Fitting a minibinder to a histidine phosphatase family protein

The surface this binder covers is mostly one face of a helix, together with nearby parts of the target's strands and a second helix. Its middle is largely nonpolar, with charged and polar side chains around the rim. The target is a histidine phosphatase family protein from the Terrabacteria group, and the binder is 69 residues long. Every structure and verdict here comes from computation, and no affinity has been measured.

Target sequence: MTRVWLIRHGESTRAPDTVVGVTDPPLSEQGLAQARVLAVAMAARPLVRVVSSDRQRALETARIVAEPHSLPVDSTLALREIDFGAWEGRSLADLWSEEPDAARAWEQDISSTPPSFGESLHDLEGRVAMFWAGLTPLPPRGEVAIVAHRGSLAVLRALISGSTVADAFRVELDLGAAIPVVAG

Starting binder: MEKRLKAVVNYIKSLKDTNIKANAVKSLYNTMVFIGAMTAEEMADFLADEFKGDDEEVQEVIDSIKESL

The binder meets the target through its first two helices and the loop between them. Each candidate makes one or more changes to the parent sequence, the best binder up to that point.

Where does the candidate with tryptophan in place of Leu15 land relative to the parent sequence?

Prediction: Far below it. Leu15, in the binder's loop, packs against the target's Glu29. With tryptophan there, the complex cannot be modelled reliably, so the new contacts are unknown. The double ring may be too bulky for this spot.

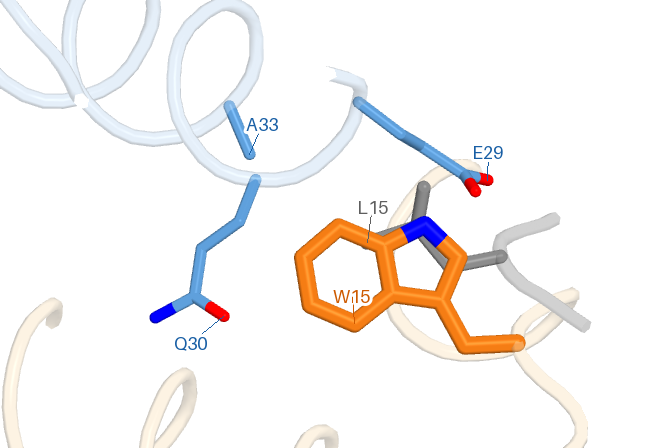
Tryptophan in place of Leu15 near the target's Glu29, Gln30 and Ala33, with the old side chain gray, the new one orange and target residues blue. Each close-up shows one of several predicted models, with close polar atoms joined by dashes; the text goes by what most predictions agree on, which may be fewer bonds.

How do methionine in place of Arg4, tyrosine in place of Asn19, glutamate in place of Ile20 and leucine in place of Thr31 rate together?

Prediction: Very harmful, most likely. In the parent sequence, Arg4 forms a salt bridge with the target's Glu67, Ile20 rests on Gln30, and Thr31 sits against Val37, Leu38 and Ala41; Asn19 has no lasting partner. The candidate finds no dependable binding position, and no single change can be blamed.

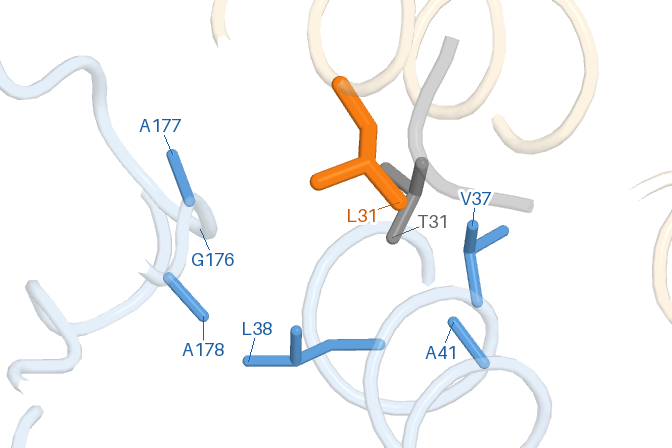
Leucine in place of Thr31, beside the target's Val37, Leu38 and Ala41.

Does valine in place of Arg4 favour binding or disfavour it?

Prediction: Strongly disfavours it. From the binder's first helix, Arg4 reaches the target's Glu67 and lies against Pro68. The candidate's placement is uncertain. Short, uncharged valine presumably lacks the reach for this rim, and it is also less suited to a helix.

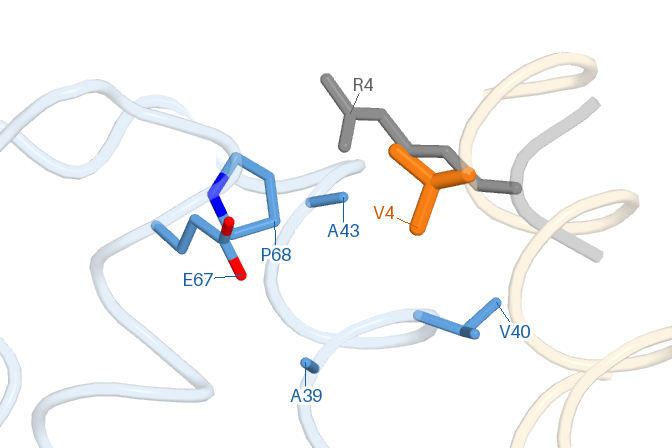
Valine in place of Arg4, near the target's Val40, Glu67 and Pro68.

Where does threonine in place of Asn23 leave the binder?

Prediction: Below the parent sequence. Asn23, in the binder's second helix, only grazes the target's Gln30, whereas threonine packs against it. The closer contact does not explain the loss; threonine's branching next to the backbone may sit poorly in this helix.

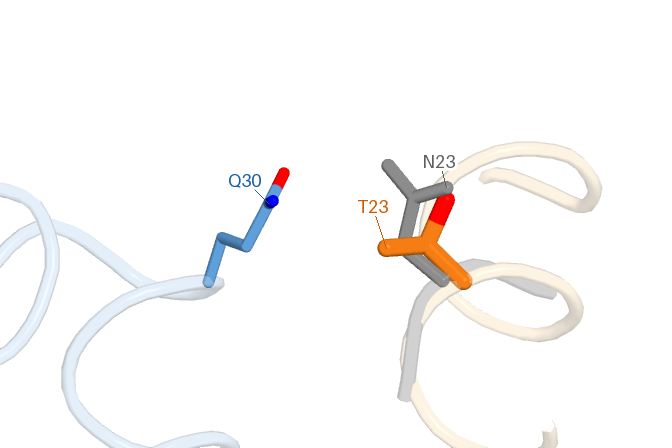
Threonine in place of Asn23, beside the target's Gln30.

How do isoleucine in place of Leu15, valine in place of Ile20, asparagine in place of Ser27 and phenylalanine in place of Ile35 rate together?

Prediction: Beneficial, most likely, and this becomes the parent sequence. Ile15 keeps the contact with the target's Glu29, Val20 adds Glu29 to Gln30, and Asn27 brushes Gln34 as well as Val37. Phe35 retains isoleucine's partners, Trp5, Ala41, Met42 and Arg45, and also reaches Leu38. Elsewhere, the binder's Val8 gains the target's Arg36, while its Phe34 eases away from Pro180. An aromatic ring plausibly fills the mostly nonpolar patch at position 35 better, but the credit belongs to the set.

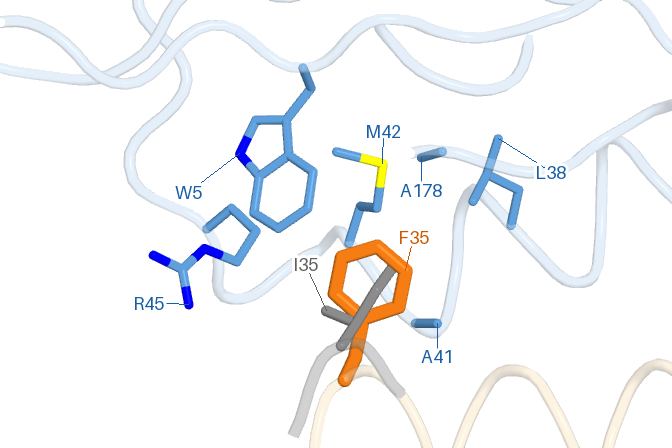
Phenylalanine in place of Ile35, among the target's Trp5, Leu38, Ala41, Met42 and Arg45.

Does glutamine in place of Asn27 help binding or hinder it?

Prediction: Hinders it greatly. Where asparagine lightly touches the target's Gln34 and Val37, glutamine packs on both and hydrogen bonds to the backbone of Gln34. These contacts look like gains and leave the loss unexplained. Perhaps the longer side chain is costly to fit between the helices.

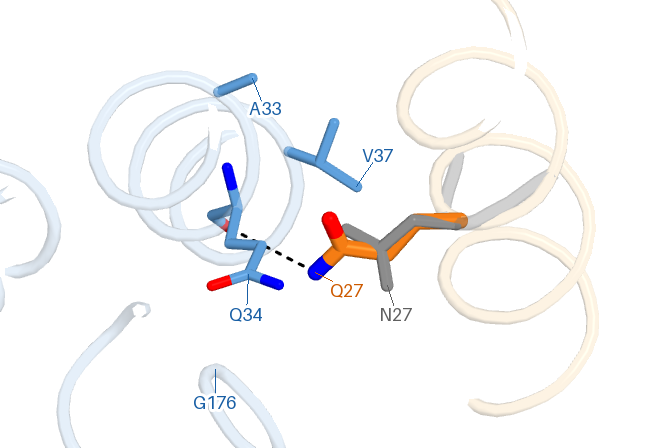
Glutamine in place of Asn27, facing the target's Gln34 and Val37.

Where does the candidate with isoleucine in place of Val8 land?

Prediction: Above the parent sequence, which it replaces. Both side chains, in the binder's first helix, meet the target's Arg36, Val37 and Val40, and isoleucine's extra carbon probably fills the space better. The binder's Asn23 settles against the target's Gln30, and its Arg4 against Val40. The gain comes even though Arg4 loses its salt bridge and the binder's Asp17 approaches the target's similarly charged Glu29.

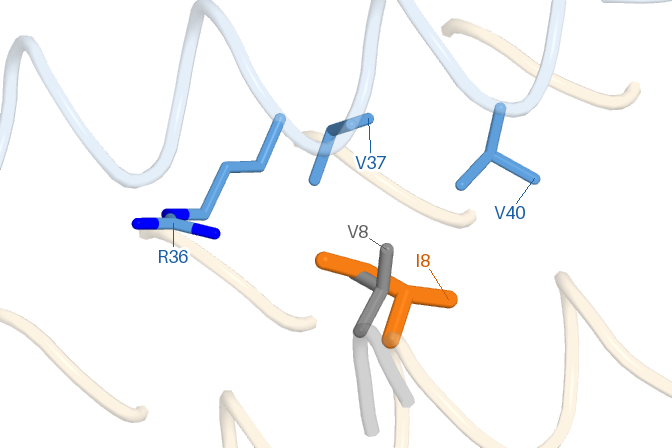
Isoleucine in place of Val8, against the target's Arg36, Val37 and Val40.

How does aspartate in place of Tyr11 rate as a change?

Prediction: Very harmful, most likely. Tyr11, in the binder's first helix, lies across the target's Ala33 and Arg36. Aspartate hardly reaches Arg36 despite its opposite charge, and the binder's Val20 comes away from Glu29 and Gln30. The salt bridge from Arg4 returns without rescuing the design. Broad packing seems to matter more here than charge.

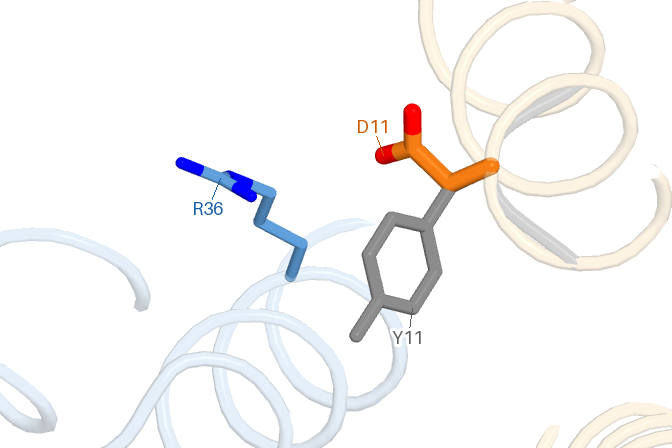
Aspartate in place of Tyr11 near the target's Arg36, with the earlier binder laid onto the new pose.

Do phenylalanine in place of Tyr11, asparagine in place of Lys16, glutamine in place of Asn23 and glutamine in place of Phe34 together favour binding?

Prediction: They strongly disfavour it. Phe11 still covers the target's Ala33 and Arg36, and position 16 stays clear of the interface. The binder's new Gln34 hydrogen bonds to the backbone of the target's Ala178. However, Gln23 loses the hydrogen bond that Asn23 makes to the target's Gln30 in this parent sequence, and the binder's Val20 and Asn27 lose packing on Glu29 and Val37, respectively. That loosening may contribute, though the changes cannot be separated.

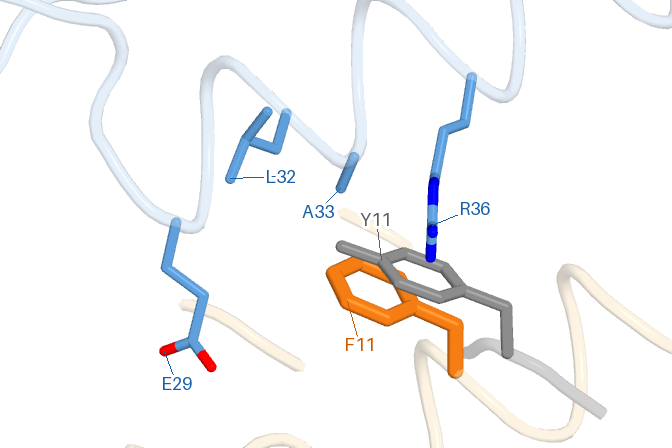
Phenylalanine in place of Tyr11, over the target's Ala33 and Arg36.

Where does leucine in place of Ile8 put the binder?

Prediction: Above the parent sequence, so leucine is carried forward. Its partners on the target remain Arg36, Val37 and Val40, so the contacts alone do not explain the gain. Leucine is the same size as isoleucine but branches farther from the backbone, which may suit both this surface and the binder's helix.

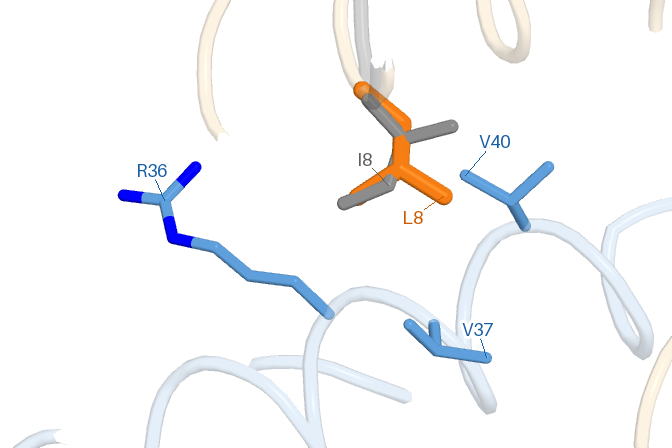
Leucine in place of Ile8, against the target's Arg36, Val37 and Val40.

How do asparagine in place of Arg4, phenylalanine in place of Asn23, leucine in place of Phe34 and glutamine in place of Phe35 rate together?

Prediction: Very harmful, most likely, with no trustworthy model of the complex. The set removes the side chains that pair with the target's Glu67, now bridged to Arg4 again, and Gln30. It also offers polar glutamine to the patch around the target's Trp5 and Met42. Any of these could be costly.

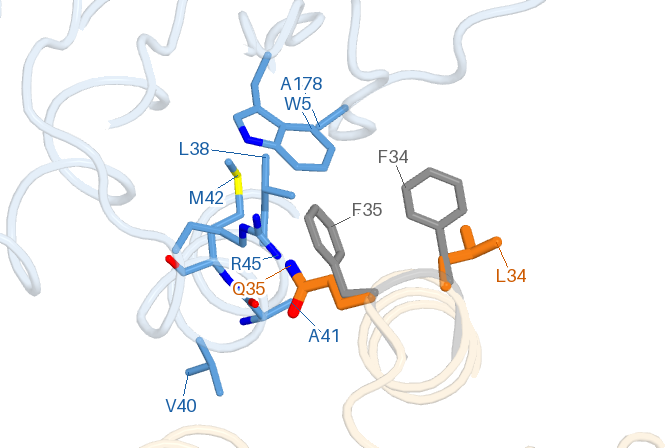
Glutamine in place of Phe35 and leucine in place of Phe34, laid onto the earlier pose near the target's Trp5, Met42 and Ala178.

Do glutamate in place of Arg4, phenylalanine in place of Leu5, tyrosine in place of Leu8 and glutamate in place of Leu28 together help binding or hinder it?

Prediction: They hinder it greatly, and the binding position becomes uncertain. The binder's Leu5 and Leu8 pack on the target's Val40, and Leu8 and Leu28 on Val37. Rings could crowd this ridge, Glu28 could bury a charge against it, and Glu4 could repel the target's Glu67.

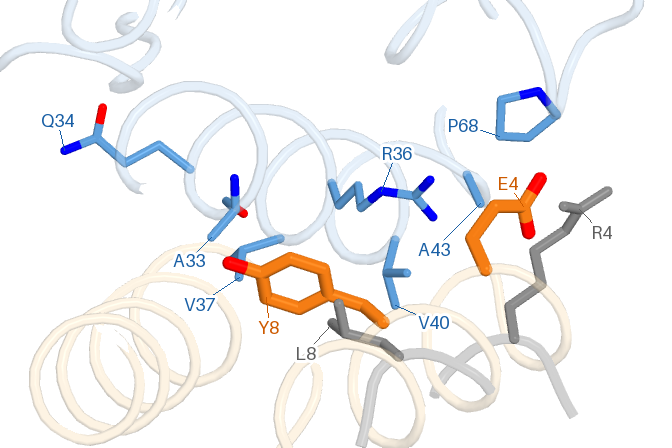
Tyrosine in place of Leu8 and glutamate in place of Arg4, laid onto the earlier pose near the target's Val37, Val40 and Pro68.

Where does the candidate with lysine in place of Arg4, arginine in place of Tyr11, leucine in place of Ala24 and tryptophan in place of Phe35 land?

Prediction: Far below the parent sequence, with no reliable placement. Lysine keeps the charge at position 4, but Arg11 would face the target's positive Arg36. Leucine adds bulk where the binder's Ala24 skims the target's Ala33 and Val37, and tryptophan may overfill the patch by Trp5. Which matters most is unknown.

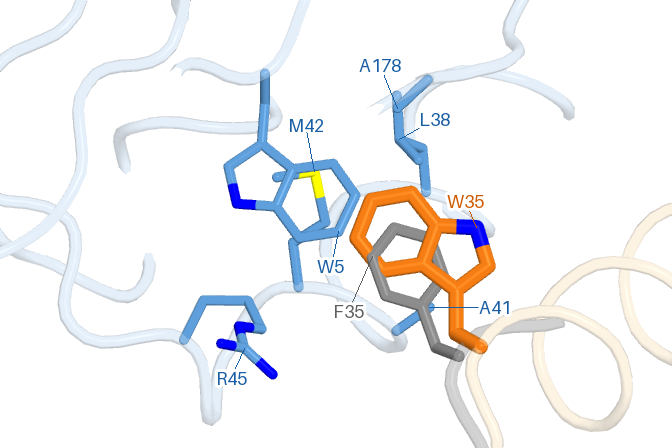
Tryptophan in place of Phe35, laid onto the earlier pose among the target's Trp5, Leu38 and Met42.

How does methionine in place of Phe34 rate as a change?

Prediction: Neutral, most likely, and the parent sequence stays. Phe34, in the binder's second helix, only brushes the target's Trp5, Ala178 and Pro180, and methionine just grazes Ala178. There is apparently little packing to lose.

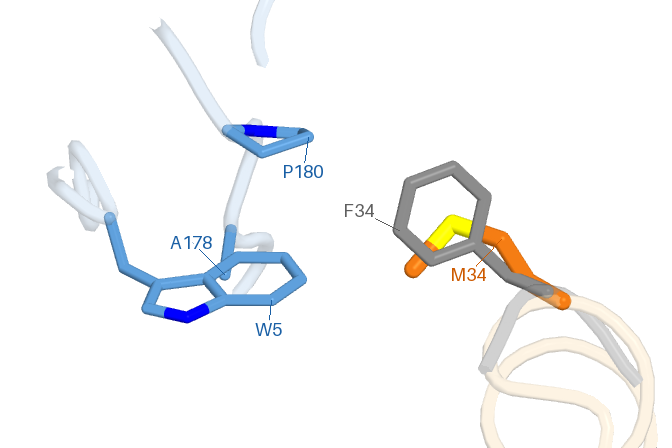
Methionine in place of Phe34, near the target's Trp5, Ala178 and Pro180.

Do tryptophan in place of Leu8, aspartate in place of Tyr11, leucine in place of Asn27 and methionine in place of Thr31 together favour binding?

Prediction: They strongly disfavour it, and no dependable complex emerges. Leu8, Asn27 and Thr31 all pack on the target's Val37, so larger side chains may crowd it. Aspartate at position 11, already damaging alone in an earlier parent sequence, could account for much of the loss.

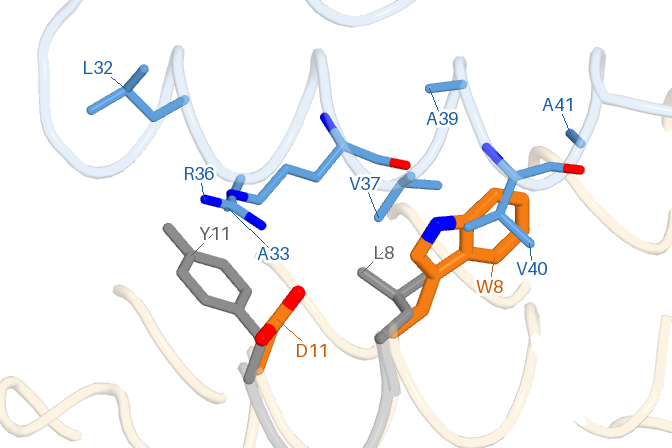
Tryptophan in place of Leu8 and aspartate in place of Tyr11, laid onto the earlier pose near the target's Arg36, Val37 and Val40.

Where does arginine in place of Phe34 leave the binder?

Prediction: On par with the parent sequence, which is kept. Arginine gives up the light touches on the target's Trp5, Ala178 and Pro180 and finds no steady partner. As with methionine, this suggests a tolerant position at the edge.

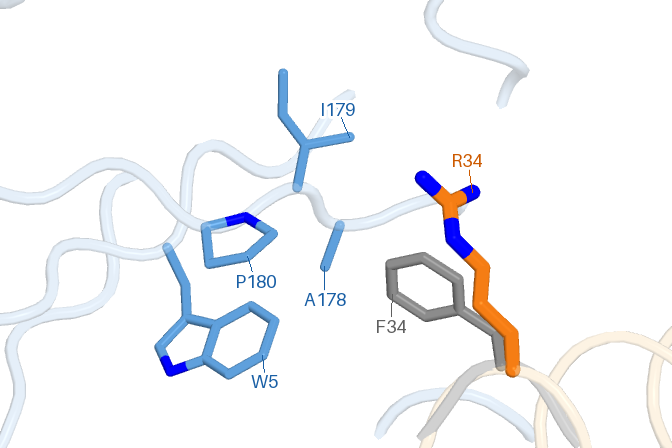
Arginine in place of Phe34, near the target's Trp5, Ala178 and Pro180.

How do isoleucine in place of Arg4, valine in place of Leu8, serine in place of Asn23 and tyrosine in place of Phe35 rate together?

Prediction: Very harmful, most likely. Ile4 packs on the target's Val40 and Pro68 but cannot pair with Glu67, Val8 keeps leucine's partners, and Ser23 loses the hydrogen bond to Gln30. Tyr35 bonds to the backbone of the target's Ala178 but gives up Leu38, Met42 and Arg45, and the binder's Thr31 also leaves Leu38. The new bond appears to be poor compensation for these combined losses.

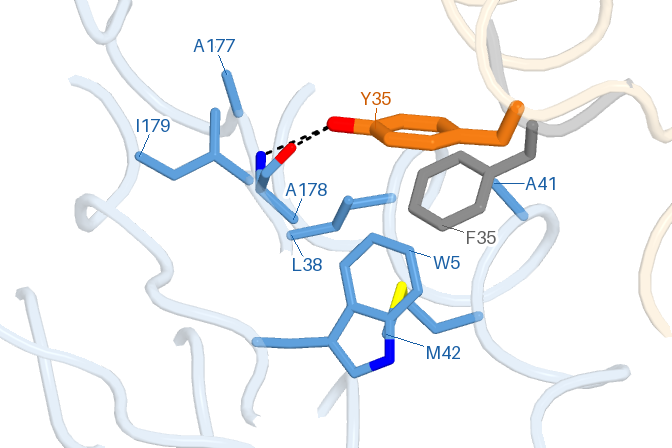
Tyrosine in place of Phe35, near the target's Trp5, Ala41 and Ala178.

The best design overall is the parent sequence carrying Leu8, Ile15, Val20, Asn27 and Phe35. It is predicted to bind far better than the starting binder, with a confidently modelled interface.

Final binder: MEKRLKALVNYIKSIKDTNVKANAVKNLYNTMVFFGAMTAEEMADFLADEFKGDDEEVQEVIDSIKESL

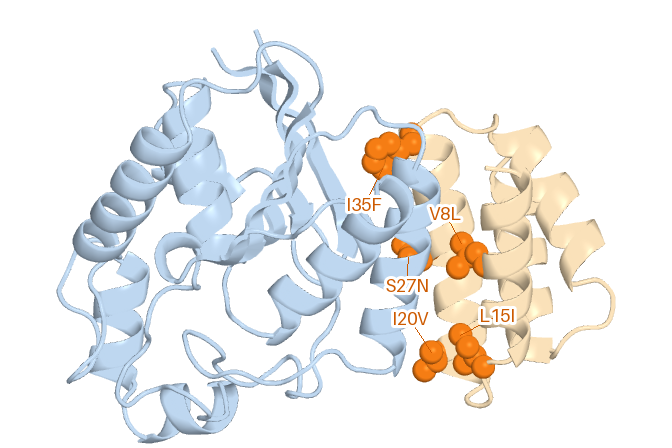
The whole final complex, with the target pale blue, the binder pale orange and side chains that differ from the start as orange spheres.

What does this target want from a binder? The predictions favour close nonpolar packing along its Val37, Leu38, Val40 and Ala41, supplied by the binder's Leu5, Leu8, Leu28, Thr31 and Met32. Position 8 gives the clearest lesson, with leucine ahead of isoleucine and isoleucine ahead of valine. They also favour an aromatic ring at position 11, over the target's Ala33 and Arg36, and phenylalanine at position 35, by Trp5 and Met42, although the latter is only tested alongside other changes.

At the rim, the predictions favour Arg4 near the target's Glu67 and Pro68, though its salt bridge comes and goes, Val20 and Asn23 against Gln30, and a compact Asn27 beside Val37. Position 34 tolerates quite different side chains. They argue against valine at 4, aspartate at 11, tryptophan at 15, threonine at 23 and glutamine at 27, and more tentatively against large rings at 8 or charge at 28. An added contact or hydrogen bond does not by itself mean better predicted binding.